# Side-chain changes in a minibinder against ribosomal protein uS8

The target was the bacterial small ribosomal subunit protein uS8.

Target sequence: MSMTDPIADMLTRIRNAGMAKHQKVDIPSSNLKVSLANLLRNEGFIKNYKVIADNKQGVLRVYLKYIDEKDHVINEIKRVSKPGGRVYVDSDGIPKVKNGLGVAVLSTSKGIITDKSAREFGIGGELICTVW

Starting binder: MSQVQRDAAELIRLAEEVKSGRRPLTKAVLRRIRALHRAILRSEEFDEVVDGPMGKLYHAANEFARELNDQ

Co-folded model of the target and the binder:
């Protein structure tokens, strides 16, 4: 059975790896997943990522980030827009995640960006996930 | 002292002042705590705080900041 929501799968793998205190997690790669990993790194939610060739689409390796080797930096990572129910917001409807402690991730005409960047550009998009 | 270390020291100070009741938790104070939390987390020098002498105090202040958002 093929994957019905590859982004939800990525988020679940990260969540599970964080609960298990793993240093890294491997995920089947895609351009969208790499863009999301890059955003998470830039926002400080993961330590880093790599794309590793495997004679297929590649493997996205995510290095998890912890406080004091104990507490996963990500408290919650939640899928919002799904293949069975897409969620689009305009710039006025972009949610504030944990009152600014977290971020919302949008797919927009300017790429995969944060809620803050989308508001600064005055654009909306598909609400992919939230992280805090 | 680096910027991330200055930010962590301020976060630690604000958290202790709020916990002790010496500083009321106003919207401005809450906004500052959240901004410091985000800045420290995004810093390329994050490990200087966690692995340094402020590490344990930062951990406690960070947990406090997260709890404020849960109400």
């Amino acid at each position: 059975m093929s994957m019905t929501d590859p982004i939800a799968d990525m988020l679940t793998r990260i969540r599970n790896a964080g609960m298990a205190k793993h240093q890294k997690v491997d995920i089947p790669s895609s351009n969208l997943k790499v863009s999301l990993a890059n955003l998470l790194r830039n926002e400080g939610f993961i330590k880093n990522y790599k794309v590793i060739a495997d004679n297929k689409q590649g493997v996205l390796r995510v290095y998890l980030k912890y406080i004091d080797e104990k507490d996963h930096v990500i408290n919650e990572i939640k899928r919002v827009s799904k293949p069975g129910g897409r969620v689009y917001v305009d710039s006025d409807g972009i949610p504030k995640v944990k009152n600014g402690l977290g971020v919302a991730v949008l797919s927009t005409s300017k790429g995969i960006i944060t809620d803050k960047s989308a508001r600064e550009f005055g654009i909306g998009g598909e609400l992919i996930c939230t992280v805090w | 002292m680096s910027q991330v270390q200055r930010d962590a020291a301020e976060l630690i100070r604000l958290a202790e002042e709020v916990k002790s009741g010496r500083r009321p938790l106003t919207k401005a104070v809450l906004r500052r705590i959240r901004a410091l939390h985000r800045a420290i987390l995004r810093s390329e020098e994050f490990d200087e705080v966690v692995d340094g002498p402020m590490g344990k105090l930062y951990h406690a202040a960070n947990e406090f900041a997260r709890e404020l958002n849960d109400q």

All structures and outcomes here were computed, so the verdicts reflect predictions rather than measured affinities.

## Helix 2 and the neighbouring helices

The first variant, R to F at position 34, was predicted to enhance affinity and became the baseline. On binder helix 2, the arginine had rested against target N99 and hydrogen-bonded to its backbone. Phenylalanine gave up that bond but kept the contact and also reached target L101, suggesting that this loop rewarded a flat, nonpolar partner.

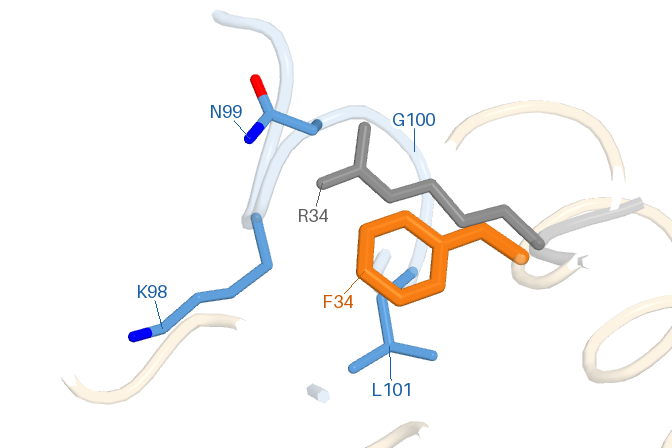
R to F at position 34, with the old side chain gray, the new one orange, and target K98, N99, G100 and L101 blue. These views use one predicted model apiece and draw its polar contacts as dashes; only those that persist from model to model count as bonds in the text.

On the next prediction, R to Y at position 42 would make binding far weaker. This helix 2 arginine had formed a salt bridge with target E43, which neutral tyrosine could not reproduce. Lost charge pairing was a plausible cause, although the variant could not be placed reliably on the target.

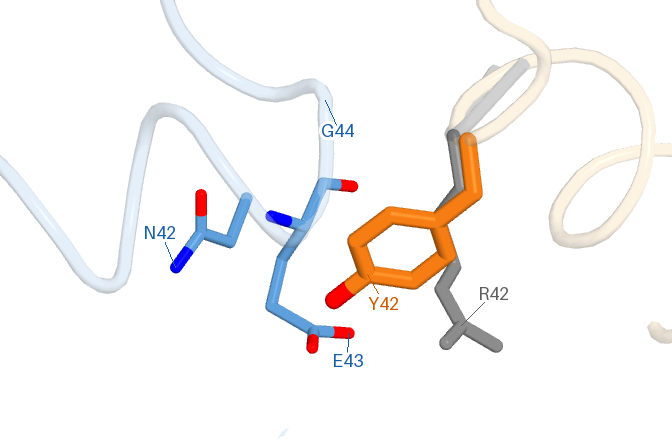
R to Y at position 42, laid onto the earlier design's pose beside target N42, E43 and G44.

With F to Y at position 46 and H to D at position 59, the complex was expected to form far less readily. Binder F46, on helix 3, had leaned on target K65, while H59, on helix 4, had touched target I67 and hydrogen-bonded to D71. No dependable structure emerged, and this pair alone could not show which mutation was responsible.

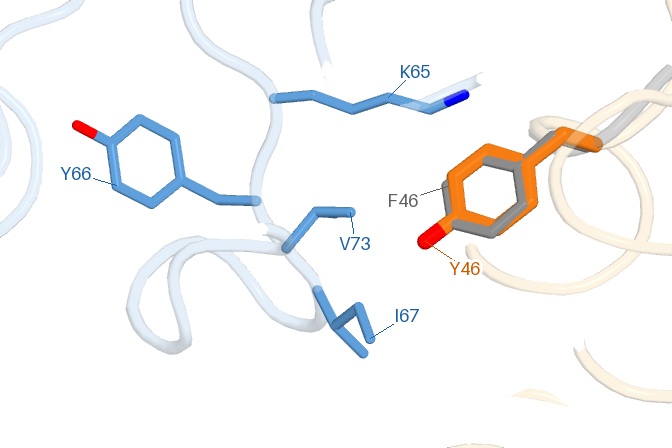
F to Y at position 46, overlaid on the earlier design's pose near target K65, Y66, I67 and V73.

R to Y at position 38 was computed to reduce affinity. From helix 2, the arginine had engaged both the charge and the backbone of target E43 while lying against F45 and L101. The tyrosine variant's placement was uncertain; perhaps a rigid ring could not follow the path of a flexible chain.

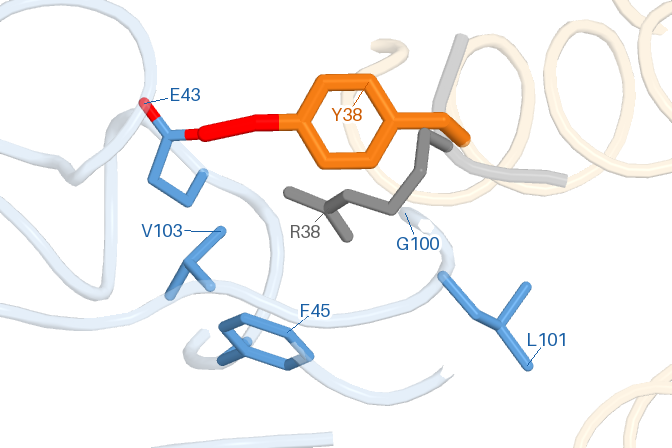
R to Y at position 38, with target E43, F45, G100, L101 and V103.

R to Q at position 31 would, by prediction, make binding stronger, and it joined F34 in the baseline. The helix 2 arginine had sat near target K96, positive beside positive. Glutamine only grazed K96 and N99, so the gain probably came from relieving repulsion at the edge of the interface.

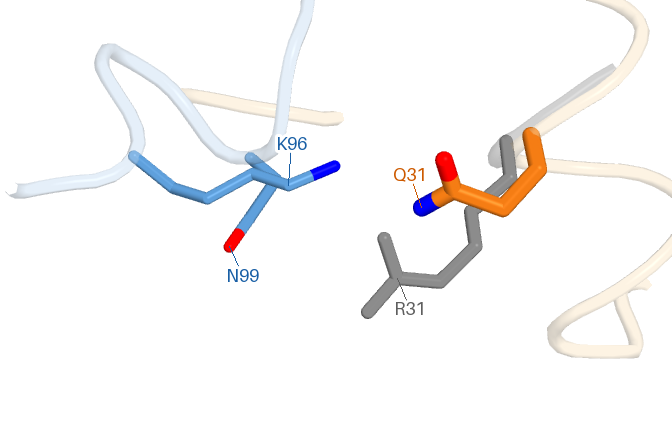
R to Q at position 31, near target K96 and N99.

After R to W at position 38, the complex was predicted to form far less readily. The arginine's contacts with target E43, F45 and L101 gave way to an arrangement too uncertain to interpret. As with tyrosine, I suspected that there was too little room for an aromatic ring.

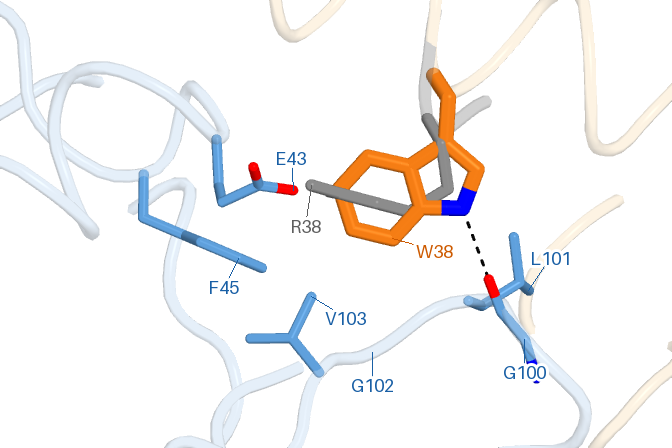
R to W at position 38, among target E43, F45, L101 and V103.

Combining L to F at position 41 with R to V at position 42 sharply reduced predicted affinity. Binder L41, on helix 2, had nestled against target V73 and used its backbone to hydrogen-bond to K65, while binder R42 had paired with target E43. Without a trustworthy model, added bulk at 41 and lost charge at 42 both remained possible causes.

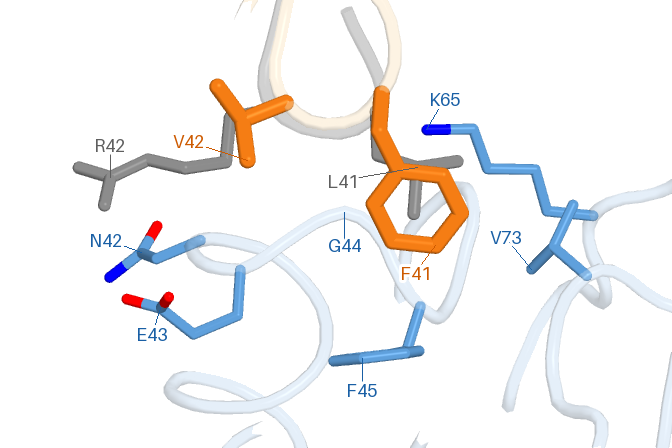
L to F at position 41 and R to V at position 42, with target E43, F45, K65 and V73.

Together, D to L at position 47 and A to L at position 65 were expected to make binding weaker. On binder helix 3, D47 had brushed target K47, and its replacement found no lasting partner. On helix 4, either side chain at 65 only skimmed target L101. The added hydrophobic surface bought no evident packing, though these faint contacts did not explain the loss.

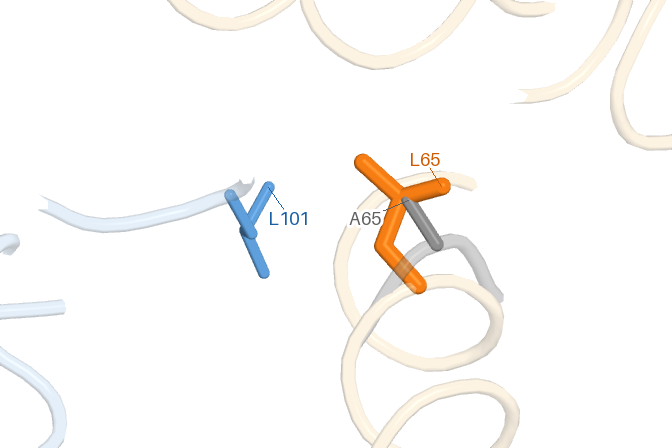
A to L at position 65, beside target L101.

With R to K at position 38, the modelled complex would form about as readily, and the baseline kept arginine. Lysine let go of target E43 and F45, stayed against L101 and hydrogen-bonded to the backbone of G100. The salt bridge from this position therefore seemed replaceable.

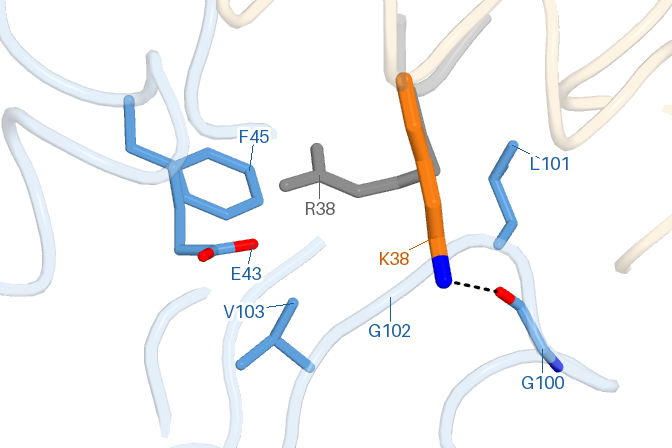
R to K at position 38, with target E43, F45, G100 and L101.

## The target's acidic patches at D71 and E43

Alone, H to D at position 59 was predicted to be strongly affinity-reducing. Histidine had touched target I67 and bonded to D71; the aspartate variant had no reliable placement. A carboxylate would probably be repelled by target D68 and D71. This mutation could have accounted for the earlier loss alongside Y46, leaving that tyrosine's own effect unknown.

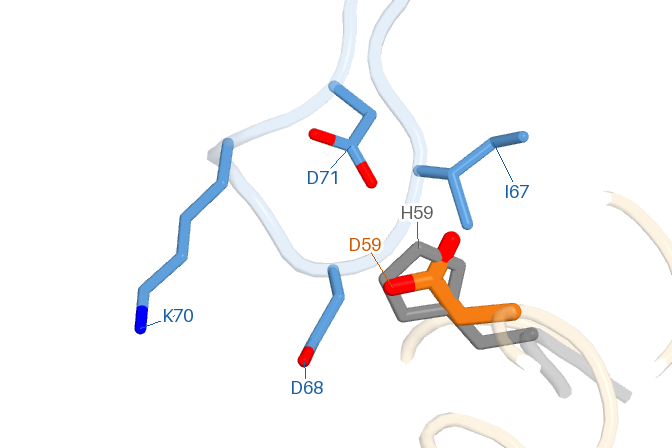
H to D at position 59, facing target I67, D68, K70 and D71.

On its prediction, H to Y at position 59 would make binding weaker. Tyrosine preserved the contact with target I67 and the hydrogen bond to D71, and even reached D68. The contacts offered no clear reason for the decline.

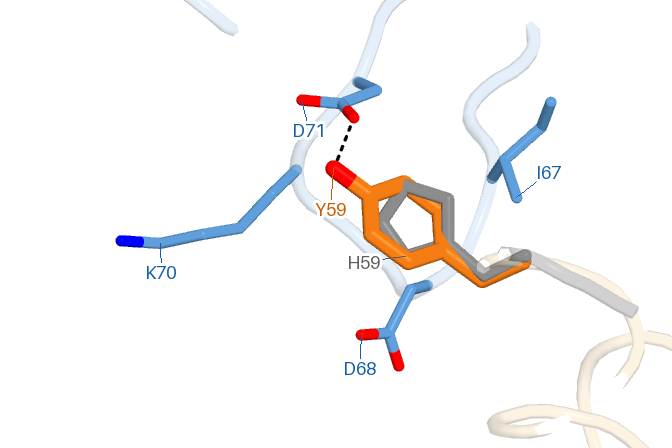
H to Y at position 59, facing target I67, D68, K70 and D71.

With R to N at position 42, the complex was expected to form far less readily. Its geometry was unresolved, but short, neutral asparagine could not replace the salt bridge to target E43. Since a large ring and a small amide had both fared badly, arginine's combination of charge and reach probably mattered.

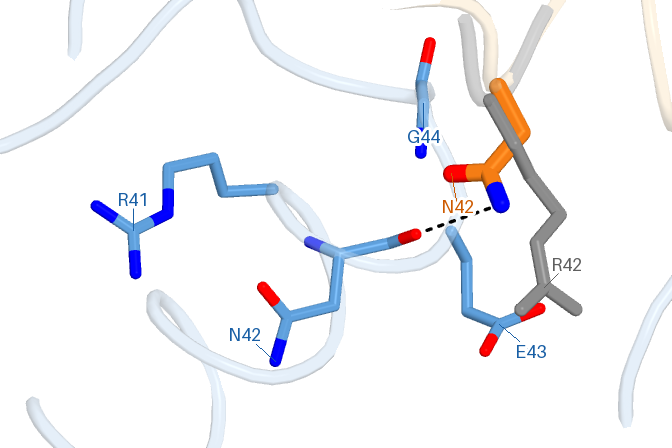
R to N at position 42, near target R41, N42, E43 and G44.

L to N at position 41 lowered computed affinity. Asparagine retained the main-chain bond to target K65, touched G44 and added hydrogen bonds to the backbones of E43 and G44, but lost V73. Polar groups must shed water to bond at an interface, so the new bonds may not have repaid the lost hydrophobic contact.

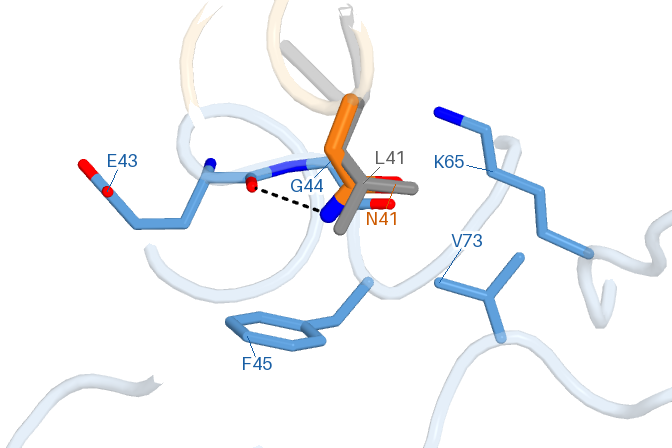
L to N at position 41, among target E43, G44, F45, K65 and V73.

## Helix 4 along the target's loops

H to Q at position 59 together with N to A at position 69 was predicted to make binding far stronger, and both entered the baseline. Glutamine lay against target I67 and D68 without histidine's bond to D71. Further along helix 4, alanine kept the contact with target L101 but dropped asparagine's hydrogen bonds to N99 and the K98 backbone. Those polar contacts may have cost more than they returned, but neither mutation was tested alone, so neither could take the credit.

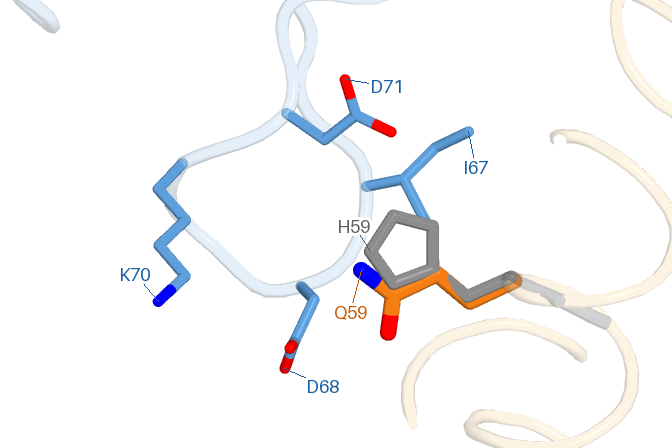
H to Q at position 59, with target I67, D68, K70 and D71.

After E to R at position 63, the complex was expected to form more readily, and the mutation was carried forward. The glutamate had no persistent partner in the baseline, and in the starting design it had sat near the like charge of target D71. Arginine formed salt bridges with target D68 and D71, apparently supplying the complementary charge for this acidic loop.

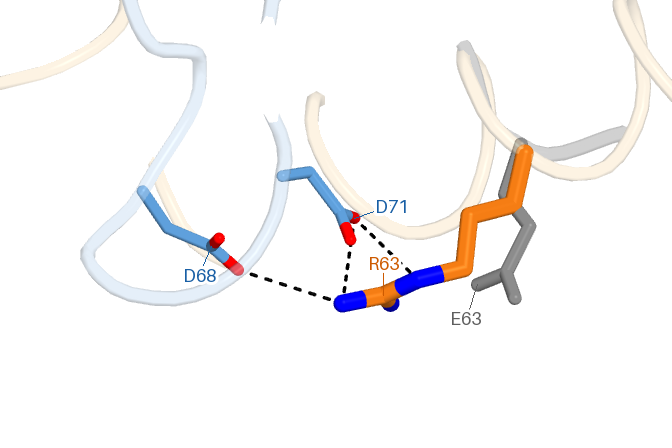
E to R at position 63, beside target D68 and D71.

## Helix 2 around target L101

The pairing of F to H at position 34 with L to H at position 41 was computed to be strongly affinity-reducing. Binder H34 still touched target L101 but lost N99, while binder H41 retained the contacts with target K65 and V73. Elsewhere, binder D70 parted from target W132. Making these nonpolar positions more polar may have hurt, though their contributions could not be separated.

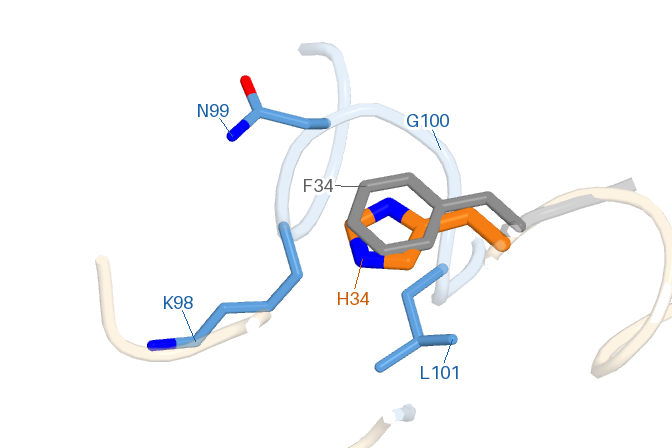
F to H at position 34, with target K98, N99, G100 and L101.

R to V at position 38 would leave predicted binding about the same, and arginine again stayed. Valine exchanged the interactions with target E43 and F45 for a contact with L101. With both lysine and valine tolerated, avoiding aromatic bulk seemed more important here than keeping a charge.

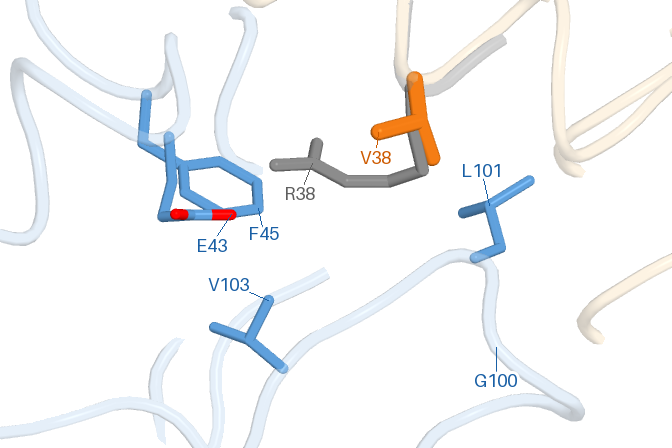
R to V at position 38, among target E43, F45, G100, L101 and V103.

With F to L at position 34, the complex was predicted to form far less readily. Leucine still met target N99 and L101, so the local contacts did not explain the drop. Further away, binder V50 gained target I67 and binder A69 gained target K98, while binder R66 lost its bond to the target H72 backbone and binder D70 lost target W132. The phenyl ring may have helped set how the whole binder sat.

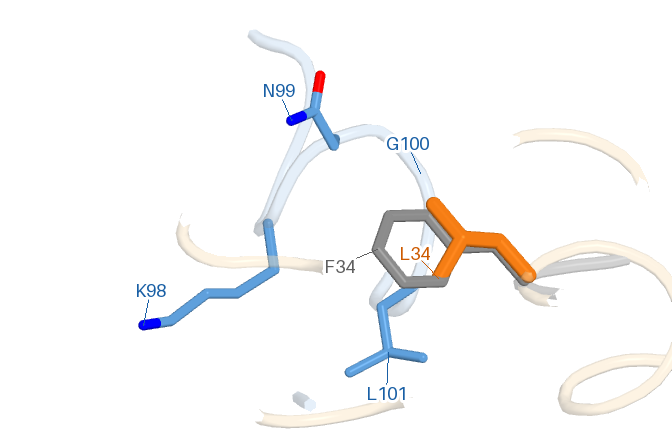
F to L at position 34, with target K98, N99, G100 and L101.

## The interface as a whole

The best design carried Q31, F34, Q59, R63 and A69, and its predicted binding ranked far above that of the start.

Final binder: MSQVQRDAAELIRLAEEVKSGRRPLTKAVLQRIFALHRAILRSEEFDEVVDGPMGKLYQAANRFARELADQ

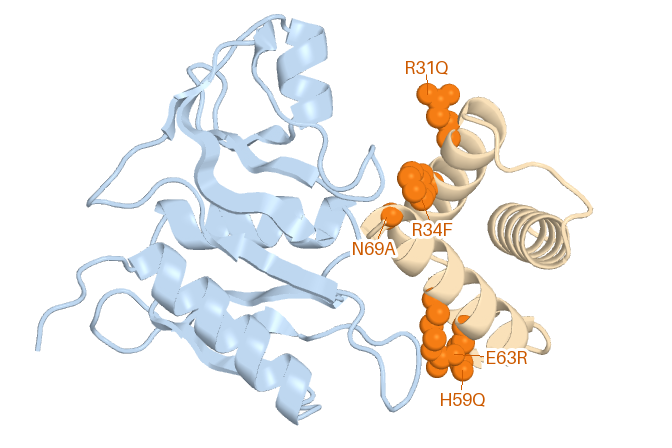
The final complex, with the target pale blue, the binder pale orange and the side chains that differ from the start as orange spheres.

On binder helix 2, the predictions favored phenylalanine at 34 against target N99 and L101, leucine at 41 against target V73, and arginine at 42 paired with target E43. Position 31 did better with neutral glutamine near target K96, while 38 accepted arginine, lysine or valine.

On helix 4, they favored arginine at 63 opposite target D68 and D71, and the combination of glutamine at 59 with alanine at 69. Binder H37, F46, Y58, N62, R66 and D70 completed the modelled interface, but none was varied alone, so their preferences remained open.

The predictions argued against aromatic rings at 38, aspartate or tyrosine at 59, a polar residue at 41, and giving up the arginine at 42 or the phenyl ring at 34. Overall, they favored complementary charge and well-fitted nonpolar side chains over simply adding hydrogen bonds.